# Reading a nanobody interface on the deamidase CheD

The nanobody covered one face of a helix and the edge of a nearby loop on CheD, a probable chemoreceptor glutamine deamidase from Leptospiraceae. Along this helix, charged glutamate, lysine and arginine side chains surrounded nonpolar methionine, valine and alanine. All structures and binding effects here were computed, so however plausible, they remain unmeasured predictions.

Target sequence: MNSMKPSVQEIYLQPGEYFWGGENNRVKTLLGSCVAICIWHPRFKIGGMSHCLLPSRGSQGGEQPQAELSGKYVDECLEIFFREMVRAGTRKQDYVVKVFGGGNMFELKDPSGATVGERNIEMLKVVLAREGISIAAQHLGGKGHRNVIFQLWNGDCWVKHADLLLPTGHEET

Starting nanobody: QVQLQESGGGLVQAGGSLRLSCAVSGITFKVDLAYWYRQAPGKQRELVAIISFLGVTYYADSAKGRFTISRDNTKNTVYLQMDNLKPEDTAVYYCNAYVGRRSYWGQGTQVTVSS

Modelled complex:
């Protein structure tokens, strides 16, 4: 283990935000029913984290061109990250992808019996699958919040999963 | 042992329809994410469609508007309805599905569309 302590820039993501950076970054977020995607290049130690509210923007009233991608949506945030990968001269298969969230805070369900968190997880899986992205690690579903910490210098994600009653947990390898 | 068995392929004239089935057997977990792929001679295998357990779908551009993926979770079967078929749809069609943490492939079913 090296004795050097690098200067660490702390980033906290609010819902709908994303971050792309390098090995001096630690990124944190708190997830309820939302999902986070952590993407990391093992050799260049660059990557990003998102806090996505909804799977996709969906159909908007009328036919309008999309001028700007939003971190609110899983599919658009992935496109943002793909553009960063191209700018870095890398390929999406070079990255390690980990996903978190989709918790059920209140056991509310739509008429089909699915929670908001479950729908976010379902779309997350479909979007990643269509892009051919394998999930290296995941911590999805269940009850309660997740505090997630993503360390870009080594790609580790730390997860503390809180039940509405008894929080605790973490783990990622 | 988990097995995926495709059926419903065959020879059809352009403009015709086929319905492919992928029956999943030997499972103790639900069929989760499921896919249809195809591979034409001399070409790379390409994604056709995806369906999640709850019915969220995705279609490749070549399939949109003509193909419909669906599933019957009580029969652990995934379907691909193919309408308005074209000669360029000629390929071996493969089912791929997650059961538990692993994905499994079928052996494929040939679809041939004559002009």
């Amino acid at each position: 283990m090296n004795s050097m302590k690098p200067s660490v820039q702390e980033i906290y993501l609010q819902p709908g935000e994303y971050f792309w950076g390098g090995e001096n970054n630690r990124v944190k977020t708190l997830l309820g029913s939302c999902v986070a995607i952590c993407i990391w290049h093992p050799r260049f130690k660059i990557g990003g984290m998102s806090h996505c509210l909804l799977p996709s923007r969906g159909s908007q009233g009328g036919e309008q061109p999309q001028a700007e991608l939003s971190g609110k949506y899983v599919d658009e945030c992935l496109e943002i990250f793909f553009r960063e990968m191209v700018r870095a001269g890398t390929r999406k298969q070079d990255y390690v992808v980990k996903v978190f969230g989709g918790g059920n805070m209140f056991e509310l369900k739509d008429p089909s019996g699915a929670t908001v968190g479950e729908r976010n997880i379902e779309m997350l899986k479909v979007v990643l699958a269509r892009e051919g992205i394998s999930i290296a690690a995941q911590h999805l579903g269940g009850k309660g919040h997740r505090n997630v910490i993503f360390q870009l210098w080594n790609g580790d994600c730390w997860v503390k999963h809180a039940d509405l009653l008894l929080p605790t947990g973490h783990e990622e390898t | 042992q988990v097995q995926l068995q495709e059926s419903g392929g065959g020879l059809v004239q352009a403009g015709g329809s086929l319905r492919l089935s992928c029956a999943v057997s030997g499972i103790t977990f639900k069929v989760d994410l499921a896919y249809w792929y195809r591979q034409a001679p001399g070409k790379q295998r390409e994604l056709v469609a995806i369906i999640s357990f709850l019915g969220v779908t995705y279609y490749a551009d070549s399939a949109k508007g003509r193909f419909t993926i669906s599933r019957d979770n009580t029969k652990n079967t995934v379907y691909l309805q193919m309408d308005n078929l074209k000669p360029e749809d000629t390929a071996v069609y493969y089912c791929n599905a997650y059961v538990g943490r692993r994905s499994y492939w079928g052996q494929g079913t040939q679809v041939t569309v004559s002009s």

Residues are numbered sequentially along each chain, without an antibody numbering scheme. Every substitution was made in the nanobody, on the running best.

## 1. Leu54Asn and Tyr58Leu

This mutant was predicted to bind far more weakly. In CDR2, Leu54 had rested against target Glu122 and hydrogen-bonded to it through the backbone, while Tyr58 lay against target Arg130. The mutant had no reliable modelled placement. Losing either nonpolar or aromatic surface could have been responsible.

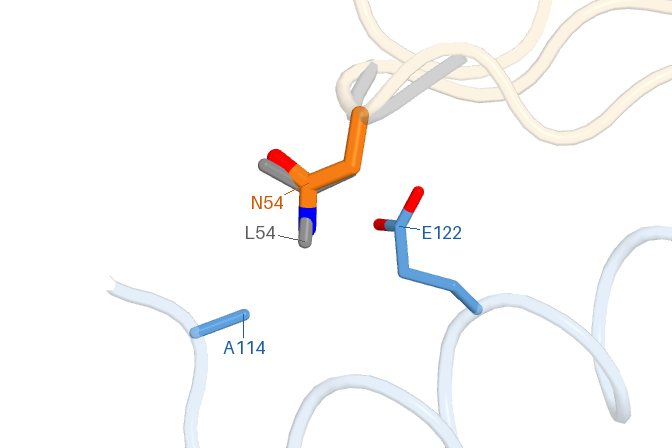
Leu54Asn overlaid on the earlier pose near target Ala114 and Glu122, with the old side chain gray, the new one orange and target residues blue. Each close-up shows one of several predicted models, with close polar atoms joined by dashes; the text goes by what most predictions agree on, which may be fewer bonds.

## 2. Leu33Asp

Predicted affinity fell sharply. Leu33, in CDR1, had leaned on target Lys125, and with aspartate the binding mode became uncertain. An acid might seem a natural partner for lysine, but leucine probably used the hydrocarbon stem of that side chain.

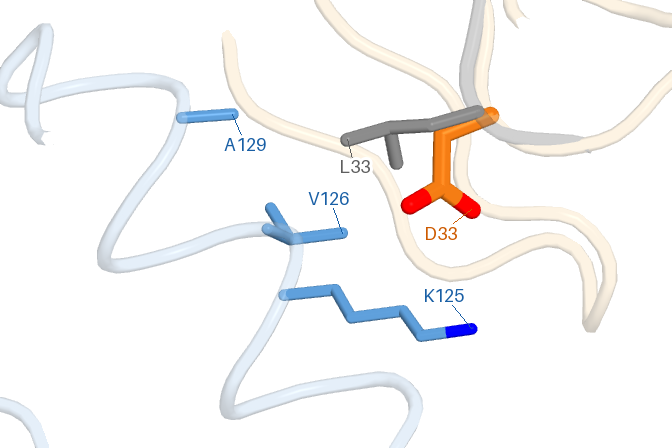
Leu33Asp overlaid on the earlier pose beside target Lys125, Val126 and Ala129.

## 3. Tyr35Asn and Tyr58His

The pair was expected to hurt. Tyr35 of CDR1 had covered target Ala129, and Tyr58 had met target Arg130. No dependable pose emerged. Both replacements were smaller and more polar, which may have weakened packing at this end of the helix.

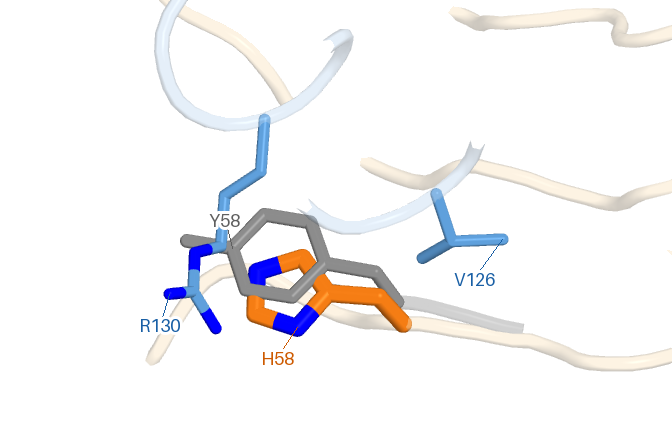
Tyr58His beside target Val126 and Arg130.

## 4. Leu33Ala

Alanine was predicted to be strongly deleterious. Leucine's contact with target Lys125 gave way to an unresolved interface. Since alanine added no charge, this result and Leu33Asp together suggested that the position needed leucine's nonpolar bulk.

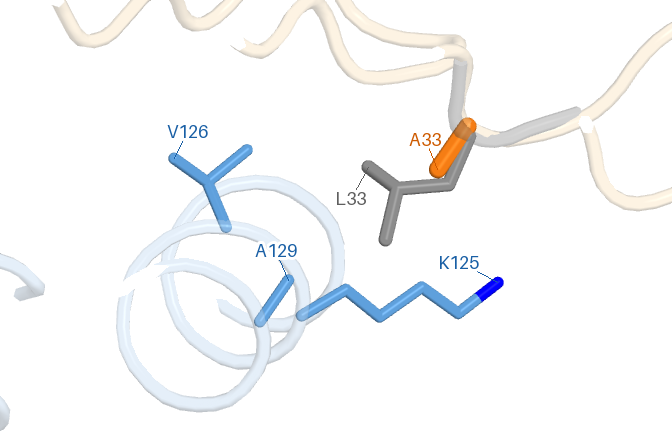
Leu33Ala overlaid on the earlier pose beside target Lys125, Val126 and Ala129.

## 5. Leu54Phe and Tyr58Trp

This mutant was predicted to bind more tightly and became the running best. Phe54 kept leucine's packing and backbone hydrogen bond with target Glu122, and also reached target Gly113, Ala114 and Glu118. Trp58 lay against target Arg130, as tyrosine had. The phenyl ring plausibly helped by spanning loop and helix, though the pairing left the credit undivided.

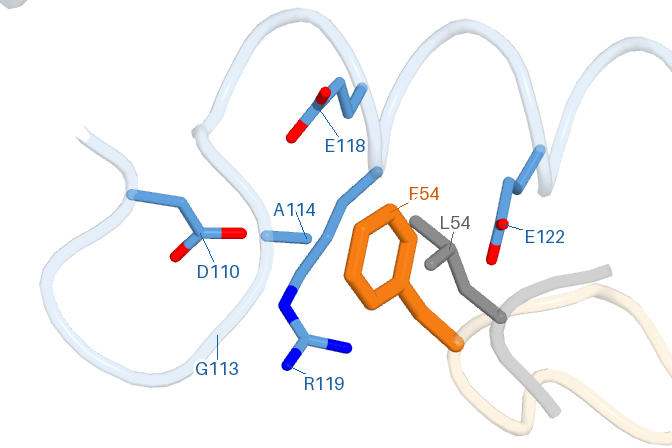
Leu54Phe among target Asp110, Gly113, Ala114, Glu118, Arg119 and Glu122.

## 6. Asp32Ile

This substitution was expected to hurt badly. Asp32, in CDR1, had formed a salt bridge with target Lys125 while sitting near the like-charged target Glu122. Isoleucine removed both interactions and left the pose in doubt, suggesting that the attraction had outweighed the repulsion.

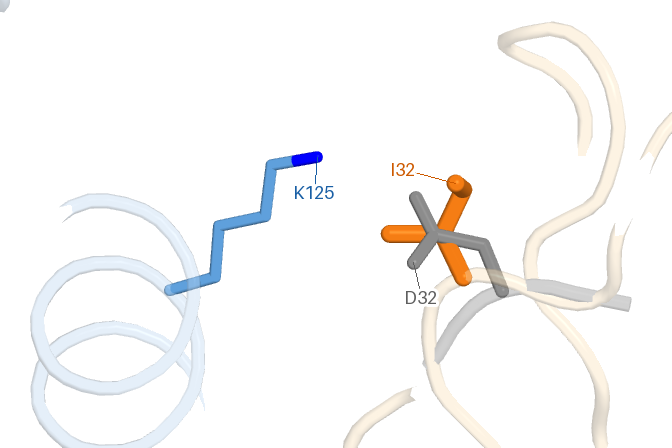
Asp32Ile overlaid on the earlier pose beside target Lys125.

## 7. Tyr35Val and Phe54Lys

Predicted affinity dropped steeply. Tyr35 had touched target Ala129, and Phe54 had bridged the target's loop and helix, but the mutant could not be placed reliably. Valine may have been too short, or lysine a poor replacement for a flat ring despite the nearby target glutamates.

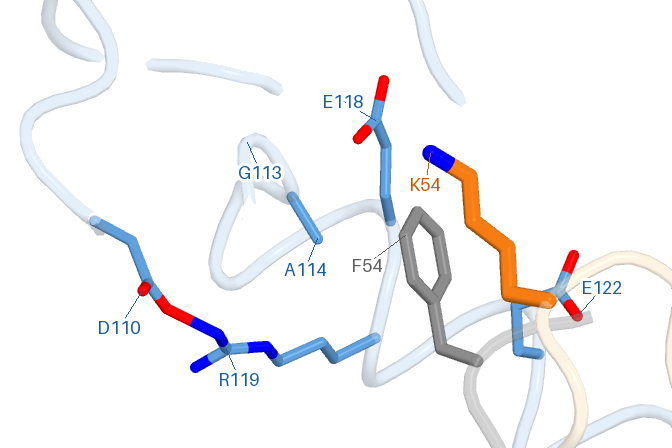
Phe54Lys among target Asp110, Gly113, Ala114, Glu118, Arg119 and Glu122.

## 8. Leu33Trp and Phe54Asn

Together these were predicted to be highly deleterious. With no trustworthy pose, nothing could be seen to replace Leu33 on target Lys125 or Phe54 around target Glu122. Tryptophan might have crowded the helix, but the accompanying loss of the phenyl ring prevented a separate verdict.

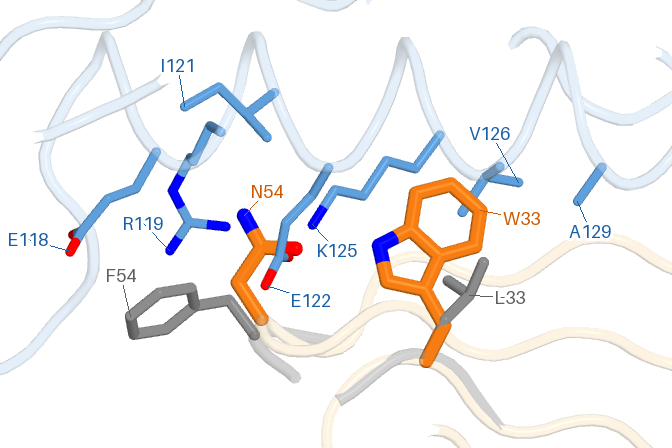
Leu33Trp and Phe54Asn overlaid on the earlier pose near target Glu118, Glu122, Lys125 and Val126.

## 9. Val56Ile

Predicted affinity rose, and Ile56 joined the running best. Valine at this CDR2 position had sat on target Met123 and Val126. Isoleucine retained both and also touched target Glu122. Its extra carbon probably filled spare room while preserving a branched shape suited to the nonpolar patch.

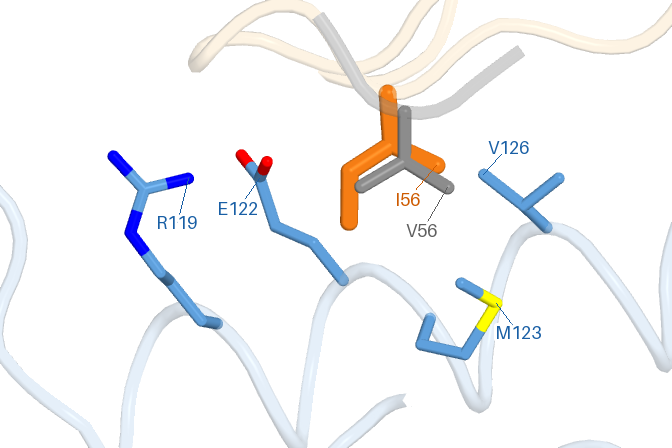
Val56Ile beside target Arg119, Glu122, Met123 and Val126.

## 10. Ser52Gln

The glutamine mutant was predicted to bind much more weakly. Ser52, in CDR2, had nestled against target Glu122 and hydrogen-bonded to it. Glutamine can also donate hydrogen bonds, yet it gave no settled pose, perhaps because it was too long for the space.

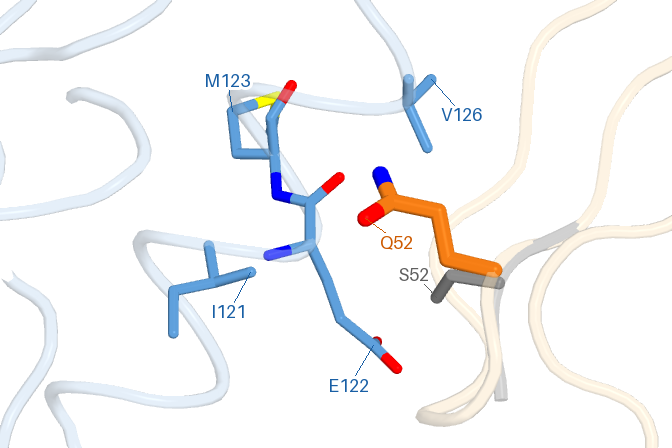
Ser52Gln overlaid on the earlier pose near target Ile121, Glu122, Met123 and Val126.

## 11. Phe54Asn

On its own, this substitution was expected to hurt greatly. The ring's contacts with target Gly113, Ala114, Glu118 and Glu122 gave way to an uncertain pose. Asparagine could in principle make the same backbone hydrogen bond, so lost nonpolar packing was the likelier cause. It may also have sufficed to explain mutants 1 and 8.

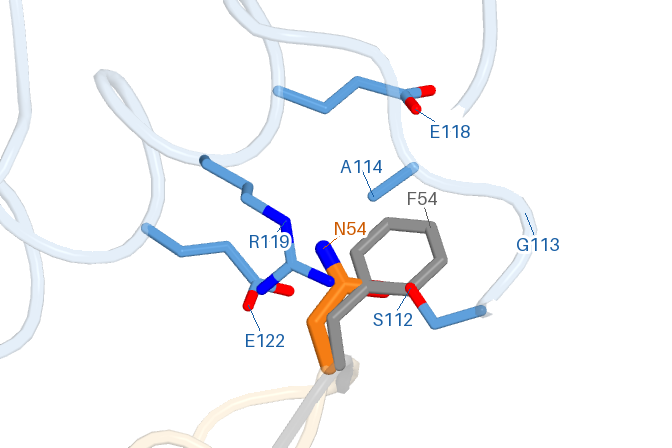
Phe54Asn overlaid on the earlier pose near target Gly113, Ala114, Glu118 and Glu122.

## 12. Ser52Asn

Predicted affinity again fell a long way. Serine's close fit and hydrogen bond to target Glu122 had no dependable counterpart in the mutant. Both amides had now fared poorly, suggesting that the site required a very small hydrogen-bond donor.

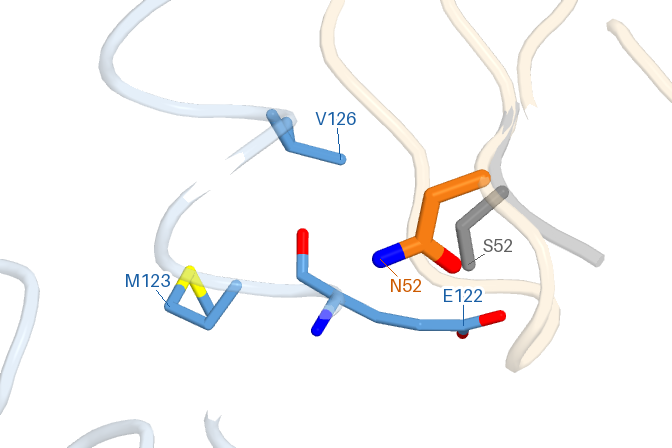
Ser52Asn overlaid on the earlier pose near target Glu122, Met123 and Val126.

## 13. Ile56Phe

Phenylalanine here was predicted to be severely deleterious. The ring kept isoleucine's contacts with target Glu122 and Met123 and reached target Pro55 and Arg119, but lost target Val126. It apparently fitted the nonpolar patch less well than either branched side chain, and its new neighbors did not compensate.

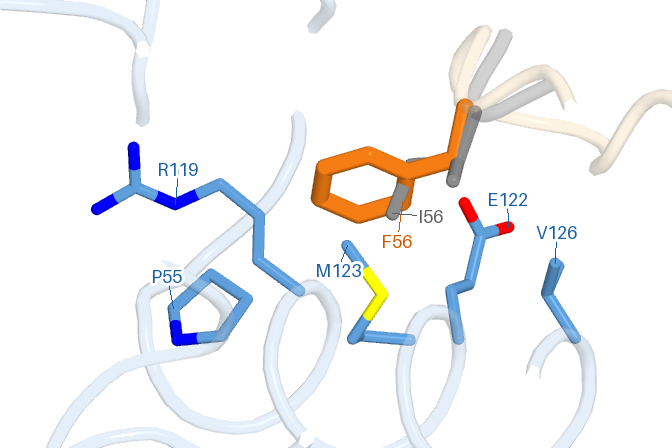
Ile56Phe among target Pro55, Arg119, Glu122, Met123 and Val126.

## 14. Ile50Thr and Phe54Tyr

This combination was predicted to bind far more weakly. Ile50, in CDR2, had rested on target Ala129 and Arg130, while Phe54 lay beside the target loop. The mutant's placement was unreliable. Each substitution put a hydroxyl into a packing site, and either might have been costly.

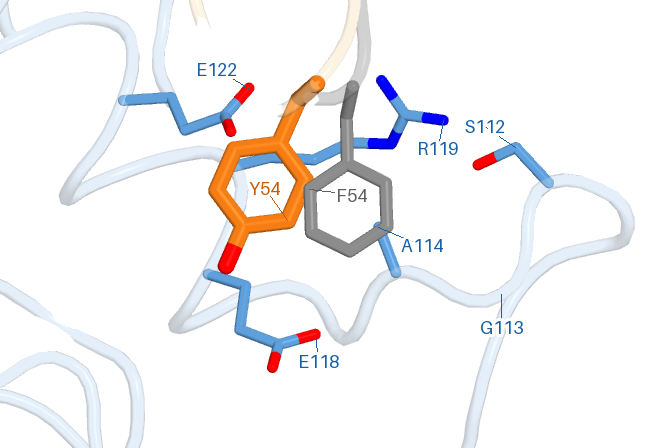
Phe54Tyr overlaid on the earlier pose near target Gly113, Ala114, Glu118 and Glu122.

## 15. Ile50Gln

Glutamine was expected to hurt substantially. Isoleucine's contacts with target Ala129 and Arg130 were replaced by no clear binding mode. A methyl group and an arginine's hydrocarbon stem probably favored a nonpolar partner, a reading also consistent with the threonine mutant.

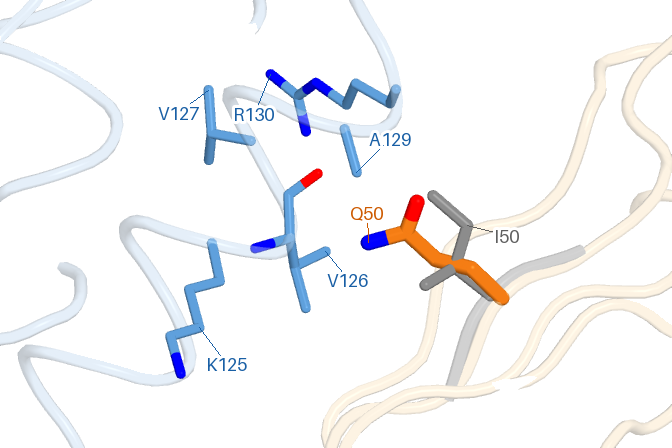
Ile50Gln overlaid on the earlier pose near target Val126, Ala129 and Arg130.

## 16. Trp58Tyr and Gly100Ala

The pair was predicted to be roughly neutral and was not carried forward. Tyrosine met target Arg130 as tryptophan had, and nanobody Leu47 now touched that arginine too. Position 100, in CDR3, made no lasting target contact with either side chain. Both rings thus seemed acceptable at 58, hinting that Phe54 had driven the gain in mutant 5.

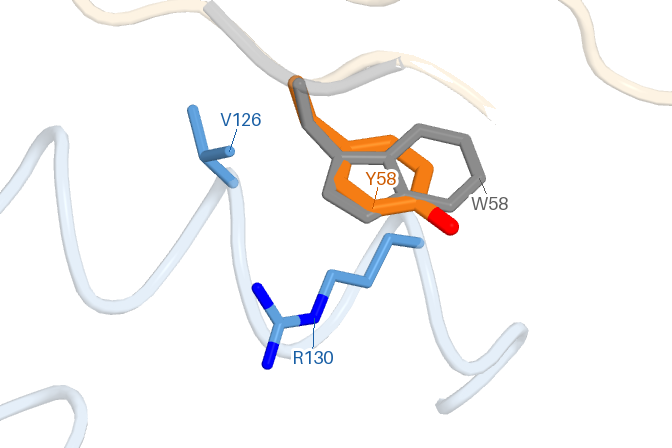
Trp58Tyr beside target Val126 and Arg130.

## 17. Tyr98Asp

This substitution was expected to help, and it entered the running best. Neither tyrosine nor aspartate at this CDR3 position touched the target consistently, although nanobody Leu33 gained a contact with target Val126. The effect may have been indirect, and the contacts did not establish its cause.

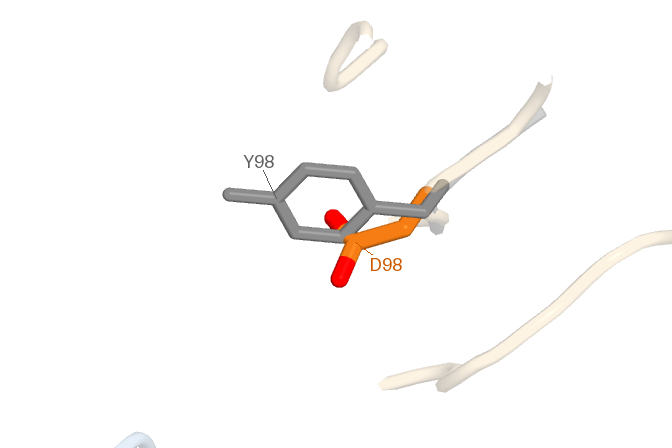
Tyr98Asp, with no target residue close enough to be drawn.

## The final design and what CheD wants from a binder

The overall best carried Leu54Phe, Val56Ile, Tyr58Trp and Tyr98Asp. It had a confidently modelled interface, in which Phe54 also touched target Ser112, and was predicted to bind far more tightly than the starting nanobody.

Final nanobody: QVQLQESGGGLVQAGGSLRLSCAVSGITFKVDLAYWYRQAPGKQRELVAIISFFGITWYADSAKGRFTISRDNTKNTVYLQMDNLKPEDTAVYYCNADVGRRSYWGQGTQVTVSS

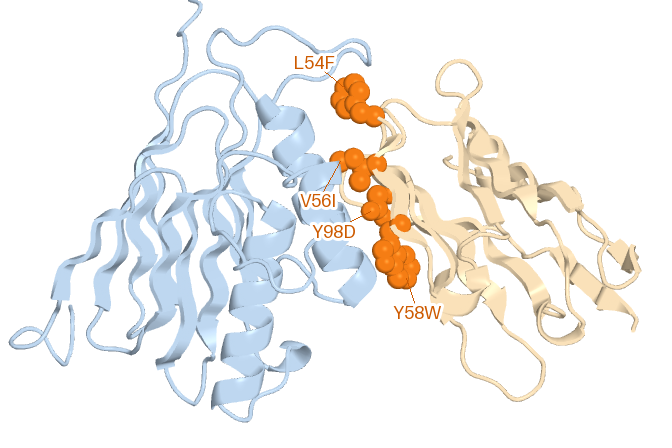
The final complex, with the target pale blue, the nanobody pale orange and side chains differing from the start shown as orange spheres.

The predictions favored a few precise polar contacts surrounded by fitted nonpolar packing, supplied by CDR1 and CDR2. Target Glu122 was the hub, hydrogen-bonding to the nanobody's small Ser52 and to the backbone at positions 53 and 54. Target Lys125 was best served by Asp32 for its charge and Leu33 for packing.

Around these, the models preferred nanobody Phe54 between the target's loop and helix, Ile56 on target Met123 and Val126, and Ile50 on target Ala129 and Arg130. Tryptophan or tyrosine at 58 suited target Arg130. Tyr35 over target Ala129 seemed worth keeping, though it was never changed alone, and Asp98 was favored without a direct contact.

The predictions argued against removing the acid at 32, shortening Leu33, enlarging Ser52, placing phenylalanine at 56, or making 50 or 54 polar. Even beside this target's charged residues, they often favored a nonpolar side chain of the appropriate size.